Designing a nanobody against a Micromonospora helix-turn-helix protein

This site on a helix-turn-helix protein from Micromonospora mixes leucines, valines and a tyrosine with charged and polar side chains. A binder has to cover the greasy parts without stranding the polar groups beside them. All structures and binding effects described here are computed, and none has been measured.

Target sequence: MTRRRFSPHALRARRTQLGVSQKKLAEVLNVAPATVCDWENGRKTPANHRLPDLATVLYCPMDDLFEAVAA

Starting nanobody: QVQLQESGGGLVQAGGSLRLSCAASGSNFRLYNLGWYRQAPGKEREFVATIDWEGKTNYADSVKGRFTISRDNAKNTVYLQMNSLKPEDTAVYYCAVRPALFSLEEFPPLYWGQGTQVTVSS

Computed backbone of the complex, before any changes:
């Protein structure tokens, strides 16, 4: 069974694909710009309750924001 | 997902006014750009007005100056004030939403209401 975890890379890739700055994403989510920066650099992981809002704003399946973890 | 319900339609004489409301449930309304669209019988659905997550508005030329879109995020509601109504405004009016990061030019609306009939008699 493959475990999955939040992917900082997937978040950055999707945001960049949409042409949206970290600041703009933070404004829409009502979080500090530093929070989005921390998520994308792996310093913090979004709380579970924020994941639906992230998927909504980025218009992607929630699973697209996760990656497989080596066993 | 998001469920949208329009209200406020009806029959009105030309020159009259109506105010449409659209209530949303099941989602954080603040995360969406909101819009009104309309479809007359036998025609394609057309854009009427939008209001983005920051409150910036945009209108179709045919309604500019007569219609005003507004939003109340606390009530999860978007409004369309329609003044100086004309028979050509007769249509089913739909509210619709798209994610806040998406512009009208890039993506069609994702979720639609059931529609409310507006009939303007001459």
């Amino acid at each position: 069974m493959t475990r999955r975890r939040f992917s900082p890379h997937a978040l950055r890739a999707r945001r960049t694909q949409l042409g949206v700055s970290q600041k703009k994403l933070a404004e829409v989510l009502n979080v500090a710009p530093a929070t989005v920066c921390d998520w994308e650099n792996g310093r913090k992981t979004p709380a579970n309750h924020r994941l639906p809002d992230l998927a909504t704003v980025l218009y992607c399946p929630m699973d697209d924001l996760f990656e497989a973890v080596a066993a | 997902q998001v469920q949208l319900q329009e209200s406020g339609g009806g029959l009105v004489q030309a020159g009259g006014s109506l105010r449409l409301s659209c209530a949303a449930s099941g989602s954080n309304f603040r995360l969406y750009n909101l819009g009104w669209y309309r479809q007359a019988p036998g025609k394609e659905r057309e854009f009427v007005a939008t209001i983005d997550w920051e409150g910036k508005t945009n209108y179709a030329d045919s309604v500019k100056g007569r219609f005003t879109i507004s939003r109340d995020n606390a009530k999860n509601t978007v409004y369309l004030q329609m003044n100086s109504l004309k028979p050509e405004d007769t249509a089913v009016y739909y509210c619709a939403v798209r994610p806040a990061l998406f512009s009208l030019e890039e993506f069609p609306p994702l979720y639609w209401g059931q529609g409310t009939q507006v009939t303007v008699s001459s």

Residues are numbered sequentially along each chain, without an antibody numbering scheme. On the target, L18, K24, L25, E27, V28, L29, D53, T56 and V57 lie in helices, while V20, N30 and Y59 lie in loops.

The starting nanobody uses all three binding loops. In CDR1, R30 hydrogen-bonds to the backbone of target V28, L31 touches V28, D53 and V57, and Y32 rests on T56. W53 in CDR2 covers target K24, E27 and V28. CDR3 spreads over target L18, V20, V28, V57 and Y59. Each variant is made from the working design, the best so far, and compared with it. All mutations are in the binder.

1. What does P109I do in CDR3? It is predicted to be harmless, with no real gain. Neither proline nor isoleucine holds a lasting contact with the target. Binder F107 picks up a contact with target Y59, but to little effect, and the working design keeps P109.

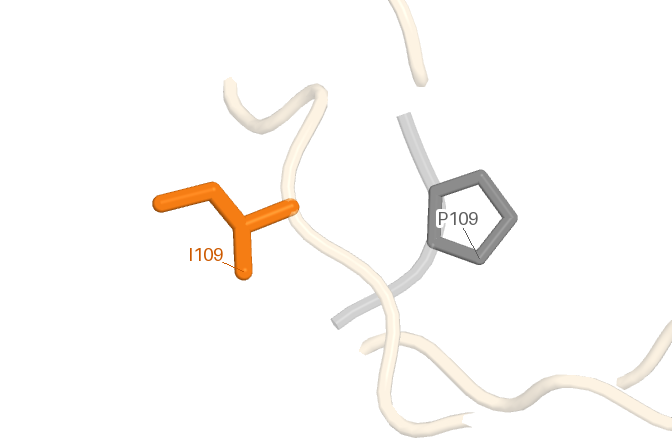
P109I, with the old binder overlaid on the new pose and no target residue near enough to draw; close-ups show old side chains in gray, new ones in orange and target residues in blue. Throughout, dashed lines are the polar contacts of just the one model drawn; a bond that most other predictions lack is treated as absent in the text.

2. How do R30I and L31M fare together in CDR1? The modelled interaction gets weaker, and the variant cannot be placed reliably on the target. Isoleucine cannot supply arginine's side-chain hydrogen bond to the backbone of target V28, and flexible methionine may fit V28 and V57 less snugly than leucine. Either could matter, and both are dropped.

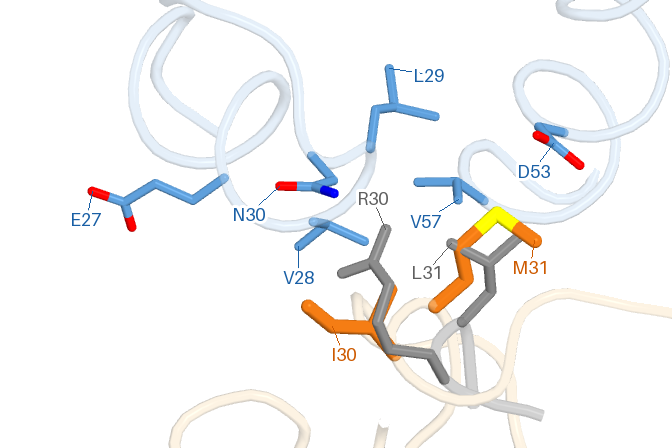
R30I and L31M near target V28, L29, N30, D53 and V57.

3. What about N28Y with L31R, also in CDR1? The predicted effect is negative, and the pose is uncertain. Binder N28 only grazes target D53 beforehand, whereas L31 lies against V28 and V57. A charge between those valines is plausibly costly, but the bulky tyrosine may contribute too. Neither mutation stays.

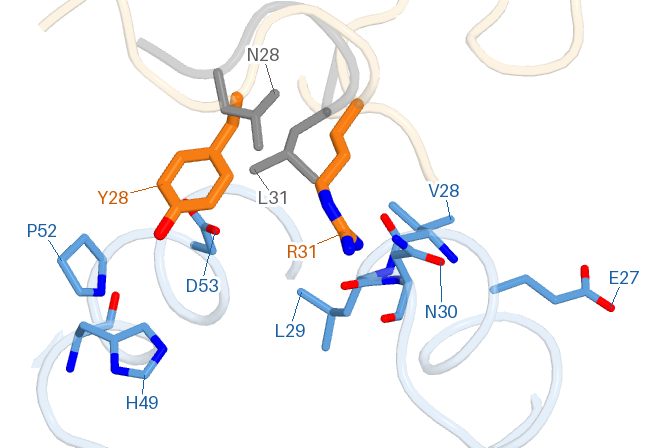
N28Y and L31R overlaid on the earlier design's pose, near target V28, H49, P52 and D53.

4. Does G55E in CDR2 matter? Predicted binding is essentially unchanged. Glycine makes no stable contact with the target, and neither does glutamate, so the new charge seems to have nothing to act on. The working design stays as it is.

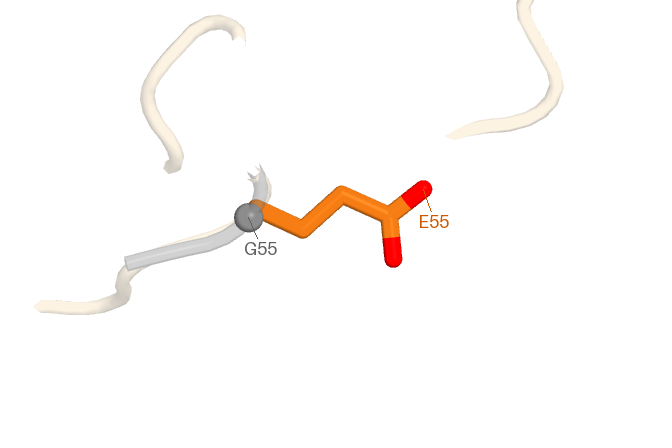
G55E, with no target residue within drawing range.

5. What happens when G55E is paired with R98A in CDR3? The pair is predicted to strengthen binding, and both mutations enter the working design. Since G55E alone makes little difference, R98A is the likelier cause, though it is never tried by itself. Neither position holds on to the target before or after, so contacts do not explain the gain.

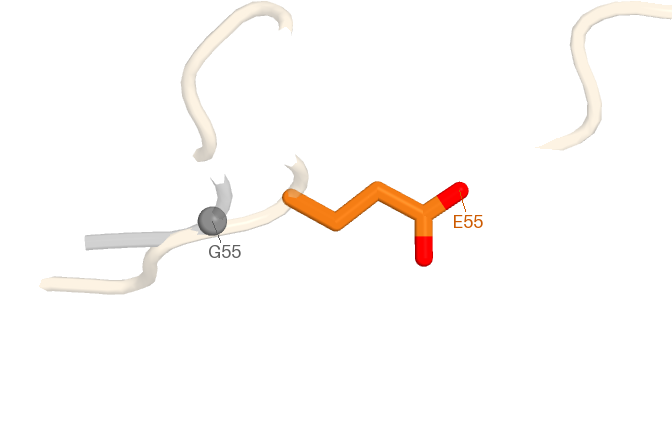
G55E in this variant, with no target residue close enough to show.

6. What follows from L110A in CDR3? The modelled interaction gets stronger, and A110 is carried forward. Alanine still touches target Y59, as leucine does, and binder Y111 now joins it there. The smaller side chain may make room for the two tyrosines to meet. The gain comes even though binder E54 moves near the similarly charged target E27.

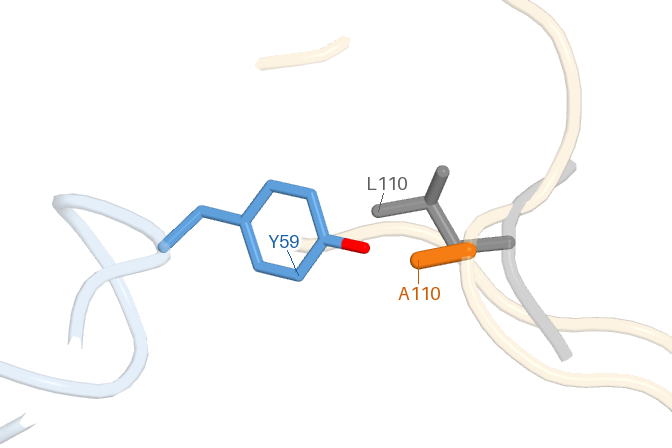
L110A beside target Y59.

7. What is the effect of L34A in CDR1? It is predicted to be helpful and joins the working design. Position 34 has no persistent target contact with either side chain, so the effect is probably indirect, perhaps through how the loops settle. Binder R30 gives up a salt bridge to target D53 and regains its hydrogen bond to the V28 backbone, which had lapsed along the way. Binder L31 and A100 also return to V28, and E54 moves away from target E27.

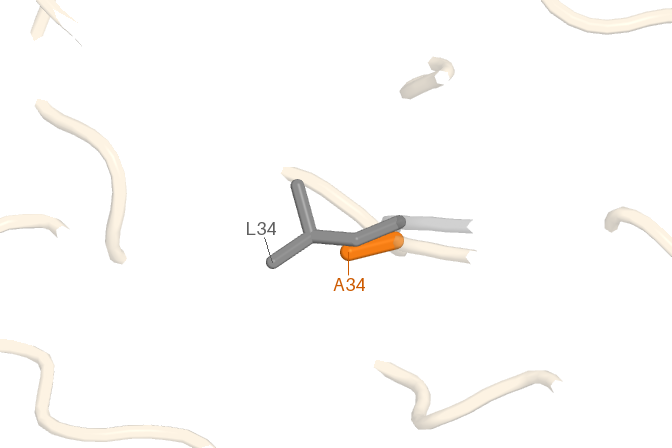
L34A, with no target residue near enough to appear.

8. How does N28R in CDR1 work out with A100G in CDR3? The pair is predicted to diminish binding sharply and is discarded. By now binder N28 hydrogen-bonds to target D53; arginine makes a salt bridge there instead and also touches P52 and T56. Glycine, lacking alanine's methyl group, only brushes target V28. Binder L31 loses V28 as well, and R30 turns from its backbone to D53. The new contacts, including L101 with target L25, apparently cannot repay the looser hold on V28, though the two mutations cannot be separated.

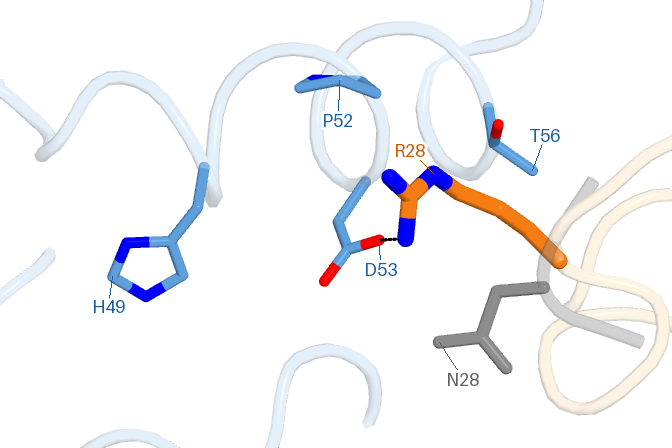
N28R near target H49, P52, D53 and T56.

9. What do Y32F in CDR1 and Y111I in CDR3 do? Together they are predicted to weaken binding, so both tyrosines stay. Phenylalanine still rests on target T56, only without the hydroxyl. Isoleucine fails to keep Y111's contact with target Y59, and binder A110 loses Y59 too, while F107 moves in. Losing that ring-to-ring contact is a plausible cause, but the missing hydroxyl may also count.

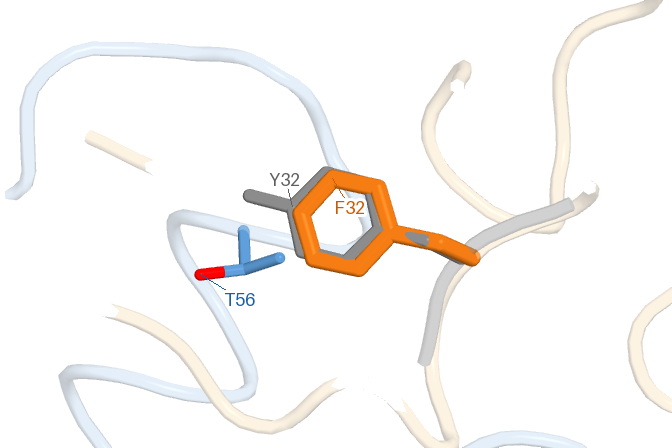
Y32F beside target T56.

10. And Y32R by itself? The predicted effect is strongly negative, and Y32 is retained. Arginine still reaches target T56, and binder N28 gains hydrogen bonds to T56 and the P52 backbone. However, binder R30 and A100 let go of target V28, and L31 leaves T56. A flexible, charged chain seems a poor substitute for tyrosine in keeping its neighbours aligned.

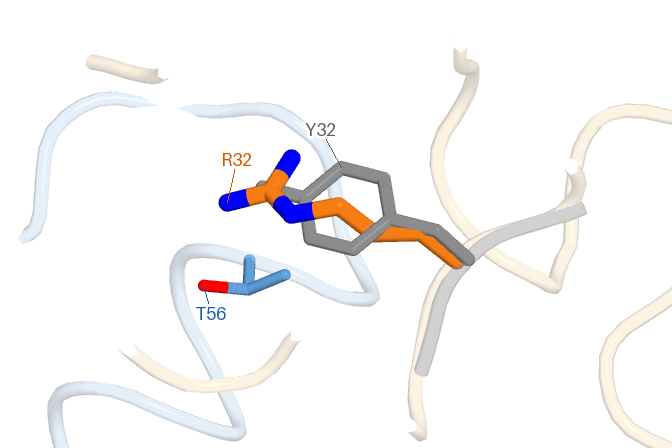
Y32R next to target T56.

11. What comes of L31D in CDR1 together with Y111I? The modelled interaction gets much weaker, and no dependable pose emerges. Leucine lies against target V28, D53, T56 and V57, so aspartate would put a negative charge among valines and next to another aspartate. That is a likely penalty, although Y111I also removes a ring from target Y59. Both are set aside.

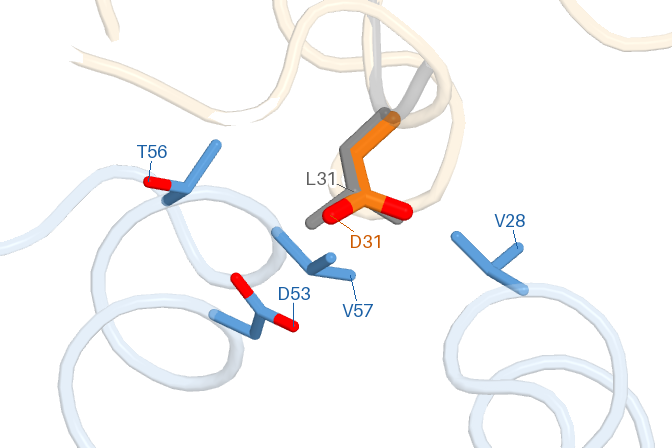
L31D overlaid on the earlier design's pose, with target V28, D53, T56 and V57.

12. How do N28H and Y32F perform in CDR1? The combination is predicted to be harmful and is not kept. Histidine preserves the hydrogen bond to target D53, and phenylalanine the contact with T56. Yet binder R30 trades its bond to the V28 backbone for a salt bridge with D53. Even conservative swaps may shift this loop, though which one does so here is unclear.

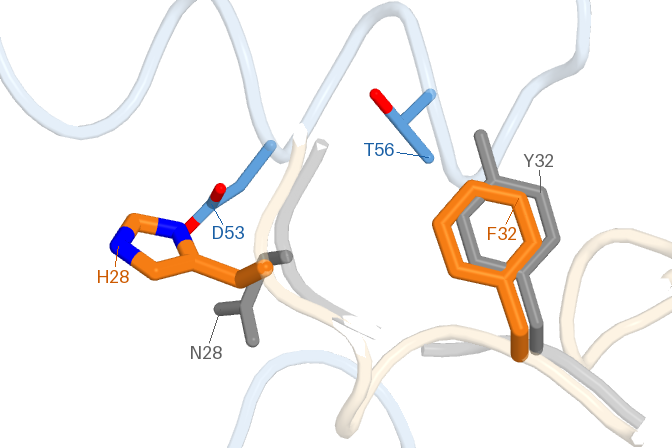
N28H and Y32F with target D53 and T56.

13. What about N28Q in CDR1 plus A110W in CDR3? They are predicted to weaken binding greatly, and the pose becomes unreliable. Glutamine lengthens the side chain that bonds to target D53, and tryptophan adds bulk beside target Y59. Crowding at Y59 would fit the earlier gain from L110A, but remains an inference. The working design is unchanged.

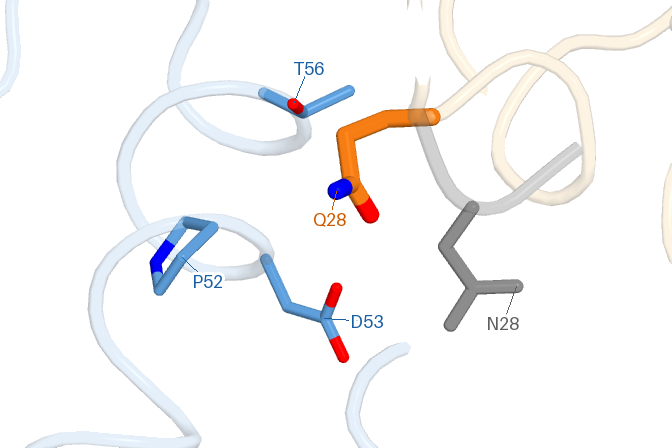
N28Q near target P52, D53 and T56.

14. What do N28L in CDR1 and L101M in CDR3 bring? The predicted effect is large and negative, so neither is adopted. Leucine at 28 touches target P52 and T56 but cannot hydrogen-bond to D53. Methionine keeps L101's contacts with target V20 and V57 and extends to L25 and L58. Binder R30 again swings from the V28 backbone to D53. Wider nonpolar contact does not appear to offset the lost hydrogen bonds, although methionine itself could be a poor fit.

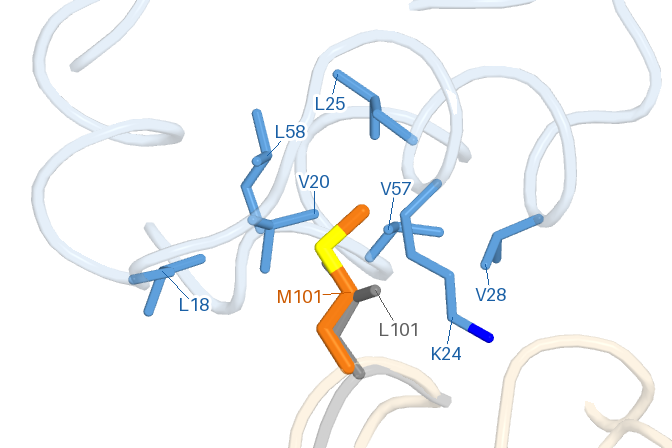
L101M among target L18, V20, L25, V28, V57 and L58.

15. What does R30Y do in CDR1? It is predicted to be very harmful, and R30 stays. The hydrogen bond to the backbone of target V28 disappears, and tyrosine only skims V28 and D53. Arginine's long reach and hydrogen-bond donors probably suit the exposed backbone at this helix end, which also fits the earlier variant containing R30I.

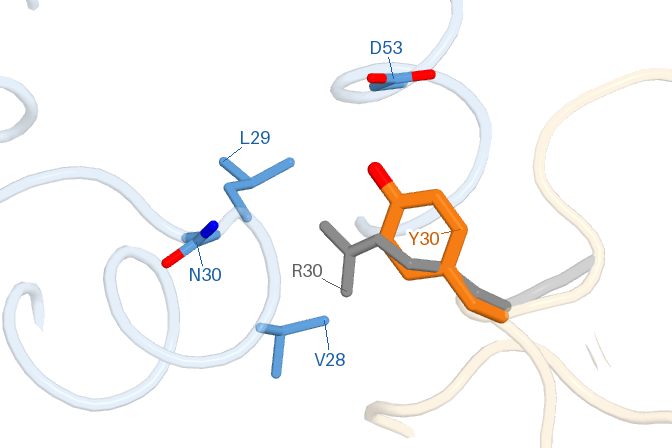
R30Y near target V28, L29, N30 and D53.

16. How does P99R fare in CDR3? The modelled interaction gets far weaker, leaving the pose in doubt. Proline lies against target Y59 and restricts the loop's backbone. Arginine replaces that compact ring with a long, charged chain, which may disturb both the contact and the loop's shape. P99 is kept.

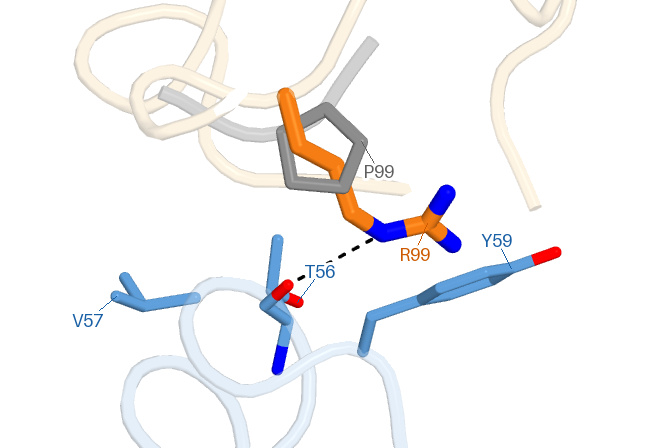
P99R near target T56, V57 and Y59.

The best design overall is the one from variant 7, carrying L34A, G55E, R98A and L110A. It is predicted to bind far more strongly than the start, and its interface is modelled with confidence. Of the four changed positions, only 110 touches the target.

Final sequence: QVQLQESGGGLVQAGGSLRLSCAASGSNFRLYNAGWYRQAPGKEREFVATIDWEEKTNYADSVKGRFTISRDNAKNTVYLQMNSLKPEDTAVYYCAVAPALFSLEEFPPAYWGQGTQVTVSS

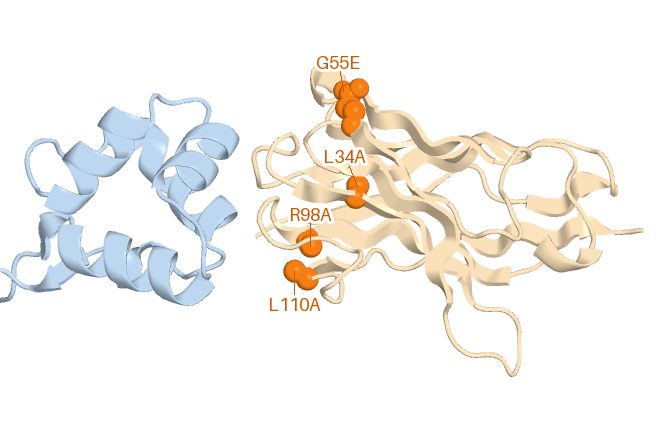
The final complex, with the target in pale blue, the binder in pale orange and the side chains that differ from the start as orange spheres.

The predictions favor nonpolar cover for the target's valines: binder L31 over V28 and V57, W53 and A100 on V28, and L101 over V20 and V57. Target Y59 is best served by the rings of binder P99, F102 and Y111, with a small alanine at 110. At the polar edge, they favor R30 bonding to the target's V28 backbone, N28 bonding to D53, and Y32 on T56. Several of these preferences rest on paired mutations, and W53 and F102 are never varied. Away from the contacts, alanine is favored at 34 and probably at 98.

The predictions argue against charge at binder positions 31, 32 and 99, bulk at 110, and replacing R30 or N28. They also disfavor changes that pull R30 off the target's V28 backbone, even when a salt bridge to D53 forms in exchange.